# An antibody against an *Aeropyrum camini* thioredoxin

A glutamate projects from a helix of the target, a charged side chain with proline, isoleucine and leucine close by. The target is a thiol-disulfide isomerase and thioredoxin from *Aeropyrum camini*, and the binder is an antibody Fv. Every structure here, and every verdict on binding, is computed rather than measured.

Target: MDGRMTKIVTAKDVKDVLRELDSSKKVVIDFWSPYCKPCEIIDKILLQLIESGECKDMTIIKVNAVETPEAILTFSVLGLPTLILYEDGKEKARFYGAKDVEEIKEMLKC

Starting binder: VH: EVKLVESGGGLVKPGGSLKLSCTASGITLKYSSMSWVRQIPEKRLEWVASIKINGNTYYPDSVKGRFTISRDNVRNILYLQMSSLRSEDTALYYCARLYDKAYWGQGTLVTVSS VL: DIVMTQAAFSNPVTLGTSASISCRSTKSVPSFLGTVFLYWYLQKPGQSPQLLIYQGSKRDSGVPDRFSSSGSGTDFTLRISRVEAEDVGVYYCAQLNVLSDTFGGGTKLEIK

The two are predicted to dock like this:
Amino acid sequence: MDGRMTKIVTAKDVKDVLRELDSSKKVVIDFWSPYCKPCEIIDKILLQLIESGECKDMTIIKVNAVETPEAILTFSVLGLPTLILYEDGKEKARFYGAKDVEEIKEMLKC
Amino acid sequence: EVKLVESGGGLVKPGGSLKLSCTASGITLKYSSMSWVRQIPEKRLEWVASIKINGNTYYPDSVKGRFTISRDNVRNILYLQMSSLRSEDTALYYCARLYDKAYWGQGTLVTVSS
Amino acid sequence: DIVMTQAAFSNPVTLGTSASISCRSTKSVPSFLGTVFLYWYLQKPGQSPQLLIYQGSKRDSGVPDRFSSSGSGTDFTLRISRVEAEDVGVYYCAQLNVLSDTFGGGTKLEIK
């Protein structure tokens, strides 16, 4: 590999998330829904941080909570948006709700 | 095929301690939300502990502070450490995954008696 | 805390007829974006419980379509059409949420 890349994956079920947790060193799980306006803001901030190069070497897994509702129970998600940071298969941080770019950078250790 | 096998039940005096084990095959406990559920024979089911995928644990008030759920992700074993046992803790204890495809073991009997 | 209440016995039914089992909660069963986290488990005589209905109304793999569940908020009903002898057992409703799980007291299906 000529360096690590950041990728964005859309999960179809909980198994897709678990596969990435097992295979990737740094994973951000992004719980969202089409009915969640603040989720759009979070997603735009994540894309901006990736495109600017400020946040790199991670996998972002997008989980549509309408399509995968038992993921809410599995990952103990209380509401949307929720971001969860995993490193080496272990949860390191999470936060819920509307956040600005600086808060997201700090959480993701960018 | 998924299999959950409980062990470690037995007779114990009030105030005593006991550690239950649940050996899992066919599923990976590291990536499962697991629970212990108890049942007095021919009586209701009562949830007593859960451990979520991130390692967080949850208990009802009836056992909080006395019971501890844990898991060994390498050996794929779920545990329930019980202390300060009371007669009302007498029950058949099931190891279970309650959702995201549900599985139940056959249970291990705990009897708390003088 | 949510308390789930069930009658201990169903009304006795004749084989081949329908049975209904009620489950009532003290608070609305948690839902998330239209999905209700209400579950039904069946415990047949001498066996461990097994999942029957998940997410309010979805049948688990291998569960016949004569089993259905309906309801919302605090009132839920499991219906069994064309009851068979193998349906004998205790039916438990449960609410599953992030912080806790709560089972109803169970309803024993009785056949005349």

Binder residues carry H: for heavy chain or L: for light, numbered sequentially along each chain; target residues have no prefix. Each variant is built on and compared with the template, the best design so far.

## The light-chain loops and the central helix

Will leucine in place of H:Ser33, glutamine in place of L:Phe32 and histidine in place of L:Val98 strengthen binding? The serine grazes Leu73 and Thr74, the phenylalanine lies against Ala65, Ile72, Gly79 and Leu80, and the valine meets Ser76 and Leu78.

No, predicted binding is far weaker. No reliable pose emerges, but polar glutamine plausibly suits the phenylalanine's nonpolar patch poorly.

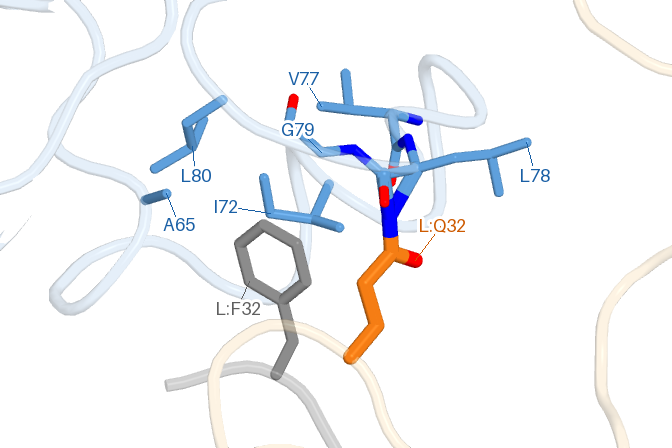
Glutamine (orange) in place of L:Phe32 (gray), with target Ala65, Ile72 and Leu80 (blue). These views use one predicted model apiece and draw its polar contacts as dashes; the discussion ignores those that don't recur across predictions.

How do serine in place of L:Phe37, phenylalanine in place of L:Tyr39 and glycine in place of L:Leu96 alter the interaction? L:Phe37 covers Pro69 and Leu73, L:Tyr39 hydrogen-bonds to Glu70, and L:Leu96 brushes Leu73.

The modelled interaction is greatly diminished, with no dependable pose. Removing both nonpolar bulk and a hydroxyl probably leaves the helix poorly held.

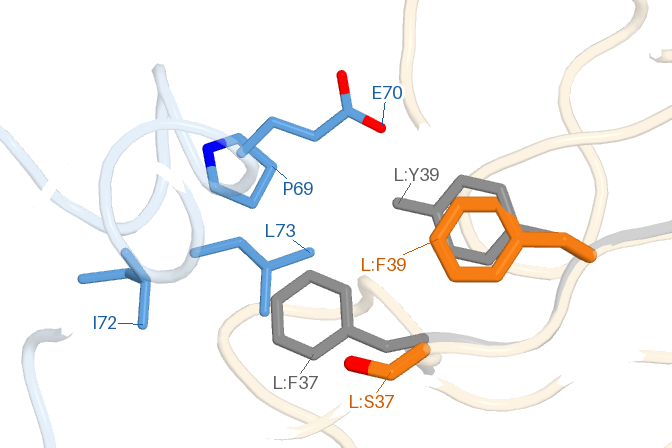
Serine and phenylalanine in place of L:Phe37 and L:Tyr39, overlaid on the template's pose near Pro69, Glu70 and Leu73.

## The heavy-chain loops around Thr74

Is affinity likely to rise or fall with threonine in place of H:Ser33, methionine in place of H:Tyr99 and histidine in place of L:Tyr39? Both tyrosines contact Glu70, and H:Tyr99 also rests on Leu73 and bonds to its backbone.

It is likely to fall sharply. Threonine skims Thr74 and methionine keeps Leu73, but Glu70 loses its hydrogen bonds from L:39 and the H:Asp100 backbone, a probable cause.

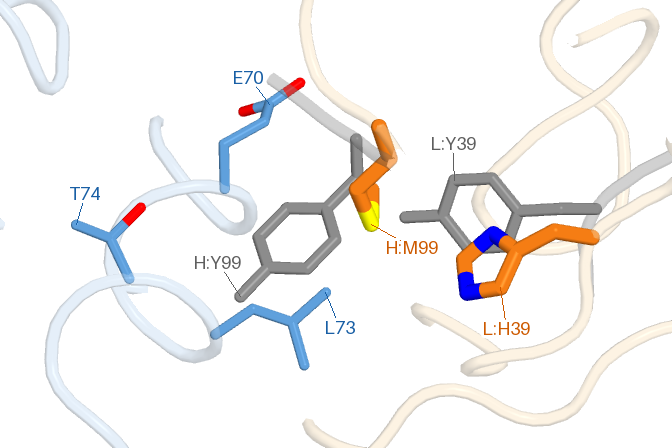
Methionine and histidine in place of H:Tyr99 and L:Tyr39, near Glu70 and Leu73.

Will valine in place of H:Ile53, leucine in place of H:Tyr99 and arginine in place of L:Leu99 tighten binding? The isoleucine touches Thr74 and Phe75, the tyrosine spans Glu70 and Leu73, and L:Leu99 has no lasting contact.

Yes, predicted binding is stronger, and this becomes the template. Valine and leucine preserve the packing, while arginine stays free. H:Val53 gains a backbone hydrogen bond with Thr74, which also engages H:Ser33 and H:Asp100, so smaller side chains may let the loops settle closer.

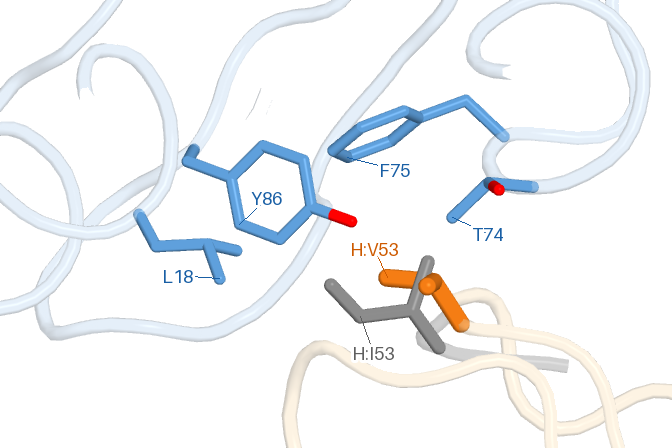
Valine in place of H:Ile53, beside Thr74 and Phe75.

What happens with proline in place of H:Lys52, serine in place of H:Asp100 and alanine in place of L:Leu33? The lysine grazes Leu73, Thr74 and Ser76; the aspartate bonds to Thr74 and, through its backbone, to like-charged Glu70; the leucine covers Ala65 and Val66.

The computed interaction is much diminished. Serine adds a bond to Glu70, but alanine keeps only Val66, and proline may strain its loop.

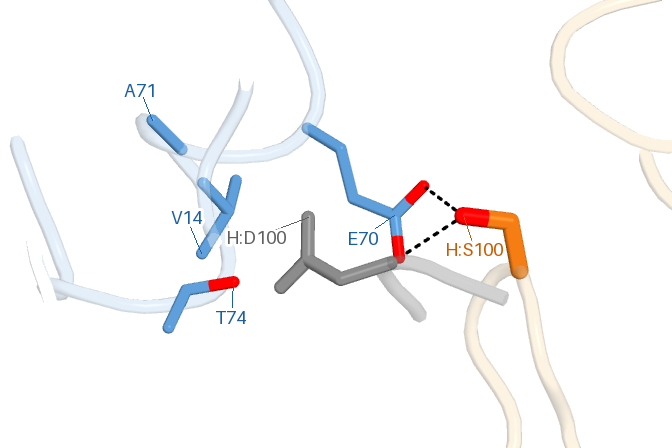
Serine in place of H:Asp100, near Glu70 and Thr74.

## The flanks and the ground between

Should affinity rise or fall with aspartate in place of H:Tyr31, asparagine in place of H:Asp100 and valine in place of L:Phe32? The tyrosine lies along Leu18, Leu21 and Asp22; the others hold the central helix and the Ile72 patch.

It is expected to fall steeply. Aspartate keeps Leu18 but faces negative Asp22, asparagine hardly reaches Glu70, and valine retains only Ile72. Thinner packing on both flanks probably contributes.

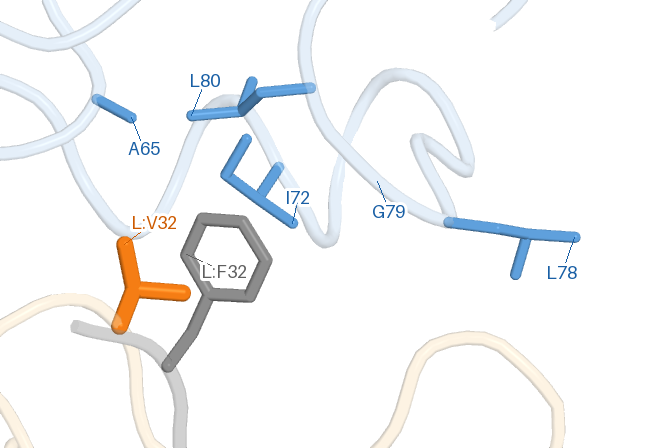
Valine in place of L:Phe32, with Ala65, Ile72 and Leu80.

Will leucine in place of H:Ser33, with alanines in place of L:Asp60 and L:Asn97, engage the target more strongly? The serine sits against Thr74, the aspartate lacks a regular partner, and the asparagine skims Leu73.

No, far less strongly in the model. Leucine only grazes Leu73 and Thr74. H:Arg97 gains a salt bridge to Glu70, but the backbone bonds from H:Val53 and H:Asp100 disappear, suggesting displaced loops.

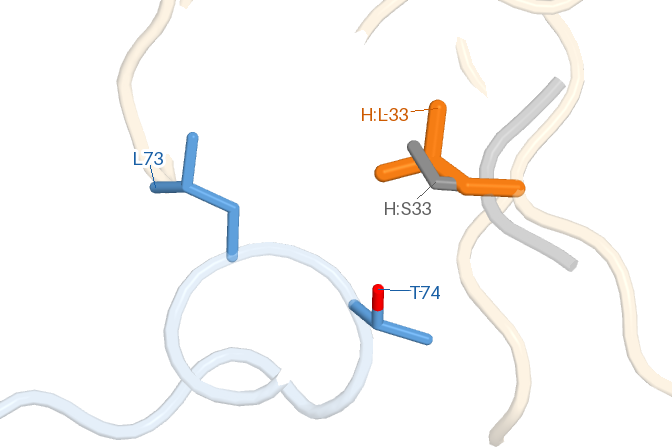
Leucine in place of H:Ser33, beside Leu73 and Thr74.

How do isoleucine in place of L:Phe32, aspartate in place of L:Leu96 and threonine in place of L:Val98 affect the interaction? The ring covers the Ile72 patch, the leucine brushes Leu73, and the valine meets Leu73 and Ser76.

The predicted interaction is greatly diminished. No pose is trustworthy, though added polarity beside nonpolar Leu73 and the missing ring are both plausible causes.

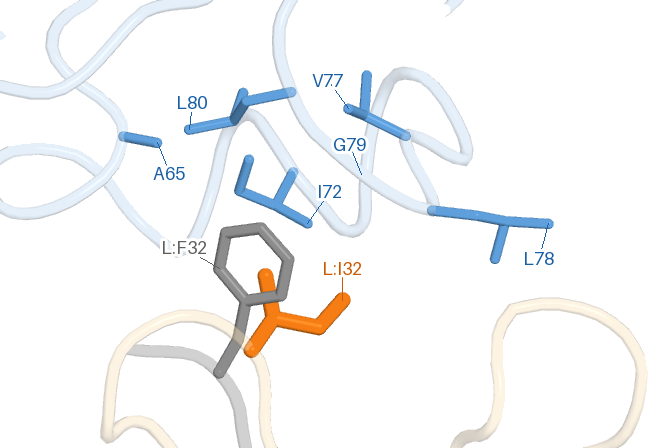
Isoleucine in place of L:Phe32, with Ala65, Ile72 and Leu80.

Is affinity gained or lost with aspartate in place of H:Tyr31 and alanines in place of L:Leu33 and L:Asn97? The tyrosine contacts Leu18, Leu21 and Asp22, the leucine Ala65 and Val66, and the asparagine, faintly, Leu73.

A large loss is predicted. The alanines keep those contacts, but aspartate packs only against Leu18 and may be repelled by Asp22. H:Ser33 and the H:Val53 backbone also release Thr74.

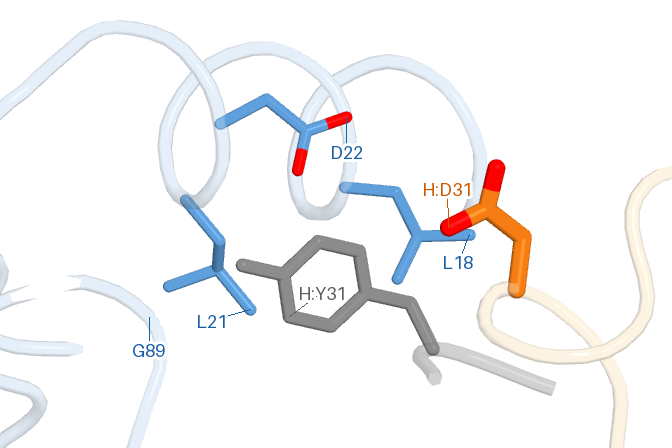
Aspartate in place of H:Tyr31, near Leu18, Leu21 and Asp22.

## Around Glu70 and Leu73

Will leucine in place of H:Ser33, serine in place of H:Asp100 and tyrosine in place of L:Pro30 strengthen binding? Both heavy-chain residues touch Thr74, the aspartate also adjoins Val14 and Glu70, and the proline makes no consistent contact.

Yes, modelled binding is stronger, and all three join the template. Leucine and tyrosine press against Leu73, serine trades charge repulsion for a hydrogen bond to Glu70, and H:Lys52 bonds to the Leu73 backbone. Both heavy-chain replacements also appear in weaker variants, so their companions seem to matter.

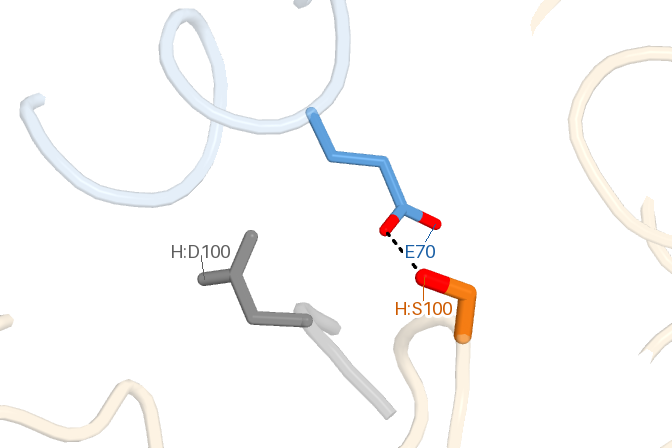
Serine in place of H:Asp100 beside Glu70, with the earlier binder overlaid on the new pose.

What follows from histidine in place of H:Leu33, tryptophan in place of H:Lys52 and valine in place of L:Thr35? The leucine and lysine hold Leu73, and the threonine rests on Pro69.

The computed interaction is much diminished, and no convincing pose forms. Two rings may crowd the space around Leu73.

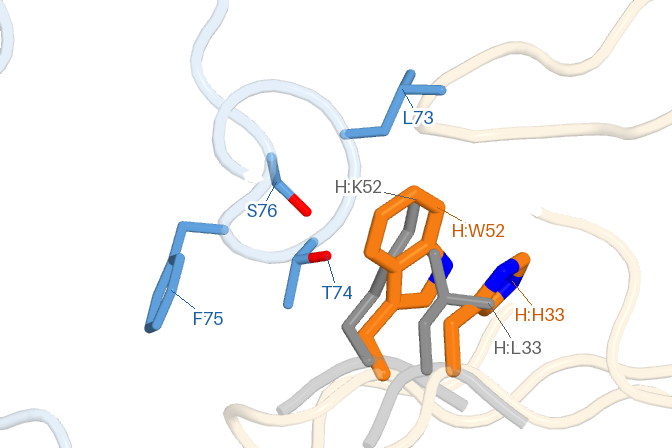
Tryptophan and histidine in place of H:Lys52 and H:Leu33, near Leu73, Thr74 and Ser76.

Is affinity likely to grow or shrink with valine in place of L:Thr35, alanine in place of L:Tyr39 and glutamate in place of L:Gln55? The threonine touches Pro69, the tyrosine bonds to Glu70, and the glutamine meets both.

It is likely to shrink greatly. Valine and glutamate keep Pro69, but Glu70 loses a hydrogen bond and acquires a negative neighbour, probably a costly pairing.

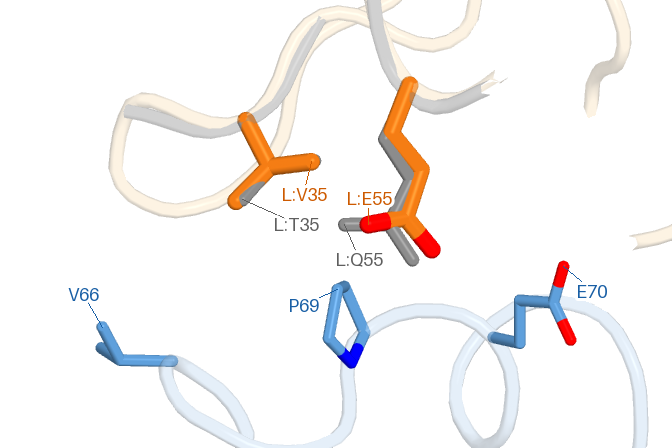
Glutamate and valine in place of L:Gln55 and L:Thr35, near Pro69 and Glu70.

## The acidic side chains and the nonpolar rim

Will aspartate in place of H:Tyr31 and alanines in place of L:Leu33 and L:Asn97 strengthen this template's binding? The tyrosine still covers Leu18, Leu21 and Asp22, the leucine meets Ala65 and Val66, and the asparagine grazes Leu73.

Yes, predicted binding is stronger, and the template takes all three. Aspartate keeps Leu18 and faces Asp22, which now forms a salt bridge with H:Lys30. L:Ala33 and L:Phe32 touch Ala65, and H:Tyr58 bonds to Ser76. The same replacements fare far worse on the earlier template; here the bridge may offset the repulsion.

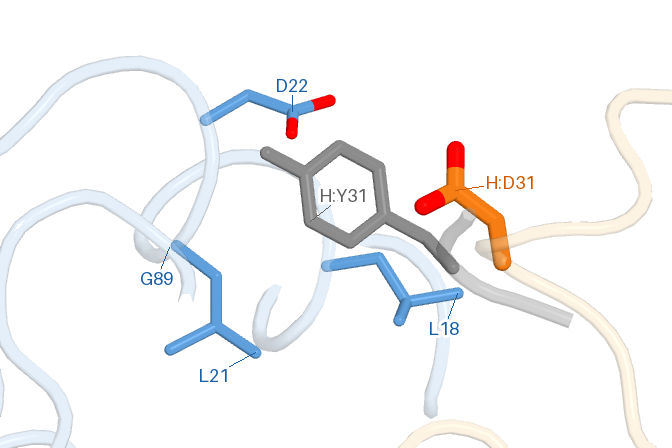
Aspartate in place of H:Tyr31, with Leu18 and Asp22.

How do phenylalanine in place of L:Tyr30, isoleucine in place of L:Thr35 and glutamate in place of L:Tyr39 change the interaction? L:Tyr30 now only skims Ile72, Leu73 and Val77, while the others hold Pro69 and Glu70 respectively.

The modelled interaction is diminished. Phenylalanine reaches Leu73 and isoleucine keeps Pro69, but lost hydrogen bonds to Glu70 and Ser76 apparently outweigh the packing.

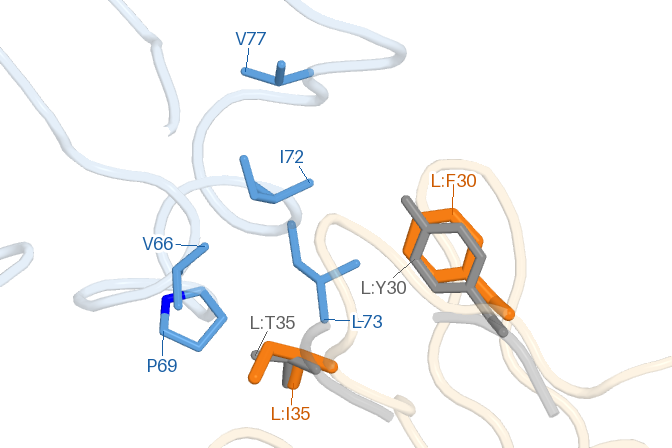
Isoleucine and phenylalanine in place of L:Thr35 and L:Tyr30, near Pro69 and Leu73.

Should affinity rise or fall with aspartate in place of H:Asn54, glutamine in place of H:Leu99 and isoleucine in place of L:Tyr39? The asparagine bonds to Glu91, and the other two contact Glu70.

A steep fall is expected. Glutamine lies against Glu70 and Leu73, but isoleucine cannot supply the tyrosine's bond, and aspartate probably repels Glu91.

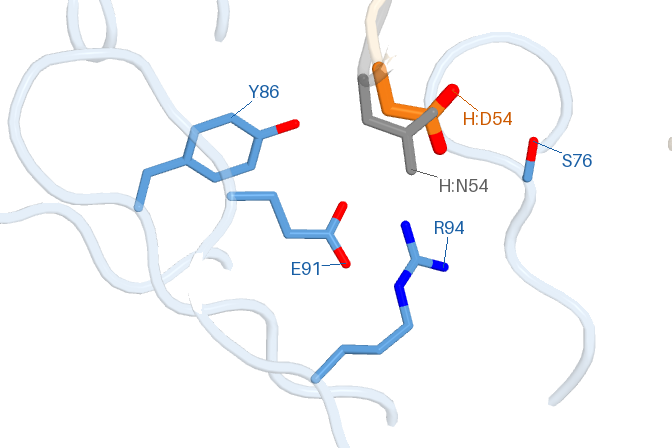
Aspartate in place of H:Asn54, near Glu91 and Arg94.

Will asparagine in place of H:Asp31, leucine in place of L:Tyr54 and tyrosine in place of L:Ala97 tighten binding? The aspartate adjoins Leu18 and Asp22, the framework tyrosine brushes Glu70, and the alanine brushes Leu73.

No, computed binding is weaker. Asparagine bonds to Asp22 and both light-chain contacts stay faint. Glu70 loses a bond from H:Ser100 and packing from L:Gln55, which may cost more.

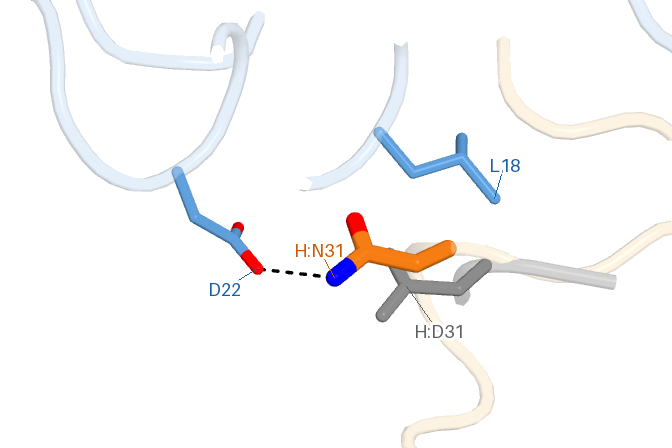
Asparagine in place of H:Asp31, beside Leu18 and Asp22.

How do valine in place of H:Leu99, isoleucine in place of L:Phe32 and serine in place of L:Arg99 alter the interaction? The leucine meets Glu70, the ring spans Ala65, Ile72 and Leu78 through Leu80, and the arginine grazes Leu78.

The predicted interaction is greatly diminished. Valine reaches Pro69, Glu70 and Leu73, and serine sits free. Isoleucine keeps only Ile72 and Leu78, and the H:Lys30 salt bridge breaks, both plausible causes.

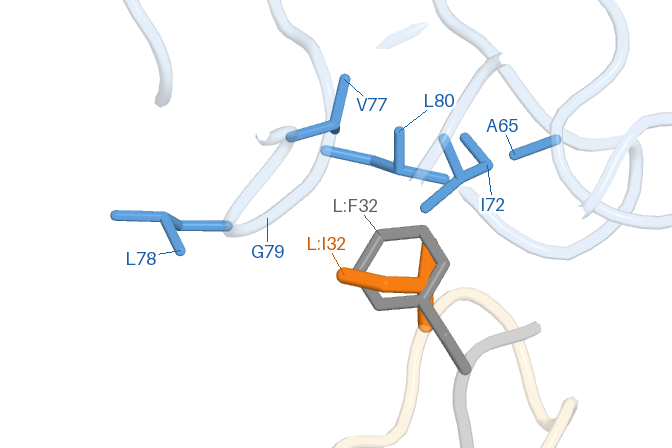
Isoleucine in place of L:Phe32, with Ile72, Leu78 and Leu80.

## The whole interface

The best design, predicted to bind far better than the start, carries H:Asp31, H:Leu33, H:Val53, H:Leu99, H:Ser100, L:Tyr30, L:Ala33, L:Ala97 and L:Arg99.

Its sequence: VH: EVKLVESGGGLVKPGGSLKLSCTASGITLKDSLMSWVRQIPEKRLEWVASIKVNGNTYYPDSVKGRFTISRDNVRNILYLQMSSLRSEDTALYYCARLLSKAYWGQGTLVTVSS VL: DIVMTQAAFSNPVTLGTSASISCRSTKSVYSFAGTVFLYWYLQKPGQSPQLLIYQGSKRDSGVPDRFSSSGSGTDFTLRISRVEAEDVGVYYCAQLAVRSDTFGGGTKLEIK

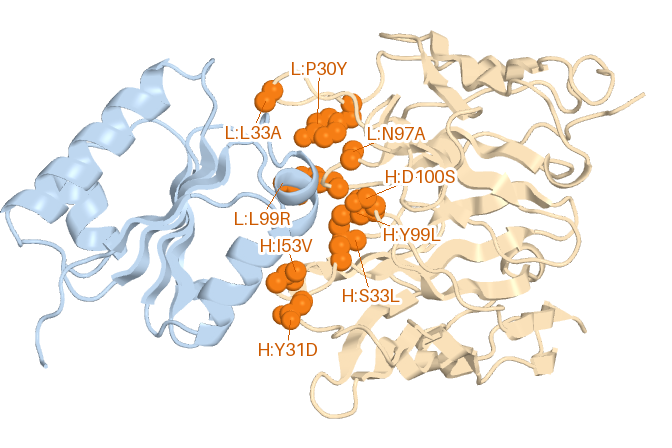
The final complex, target pale blue and binder pale orange, with changed side chains as orange spheres.

Because replacements come in groups, single-position lessons are inferences. The predictions favor neutral hydrogen-bond donors for Glu70, at L:Tyr39 and H:Ser100. Around them they favor nonpolar packing: L:Phe37 and H:Leu33 on Leu73, compact H:Val53 on Thr74 and Phe75, and the broad ring of L:Phe32 across the Ile72 patch. At the edge, they favor positive H:Lys30 for Asp22 and the amide of H:Asn54 for Glu91.

They disfavor acids beside Glu70 or Glu91, and every variant lacking L:Phe32 or L:Tyr39 fares worse. Choices at H:31, H:33 and L:33 appear to depend on the rest of the binder, so a replacement is worth retesting once the template changes.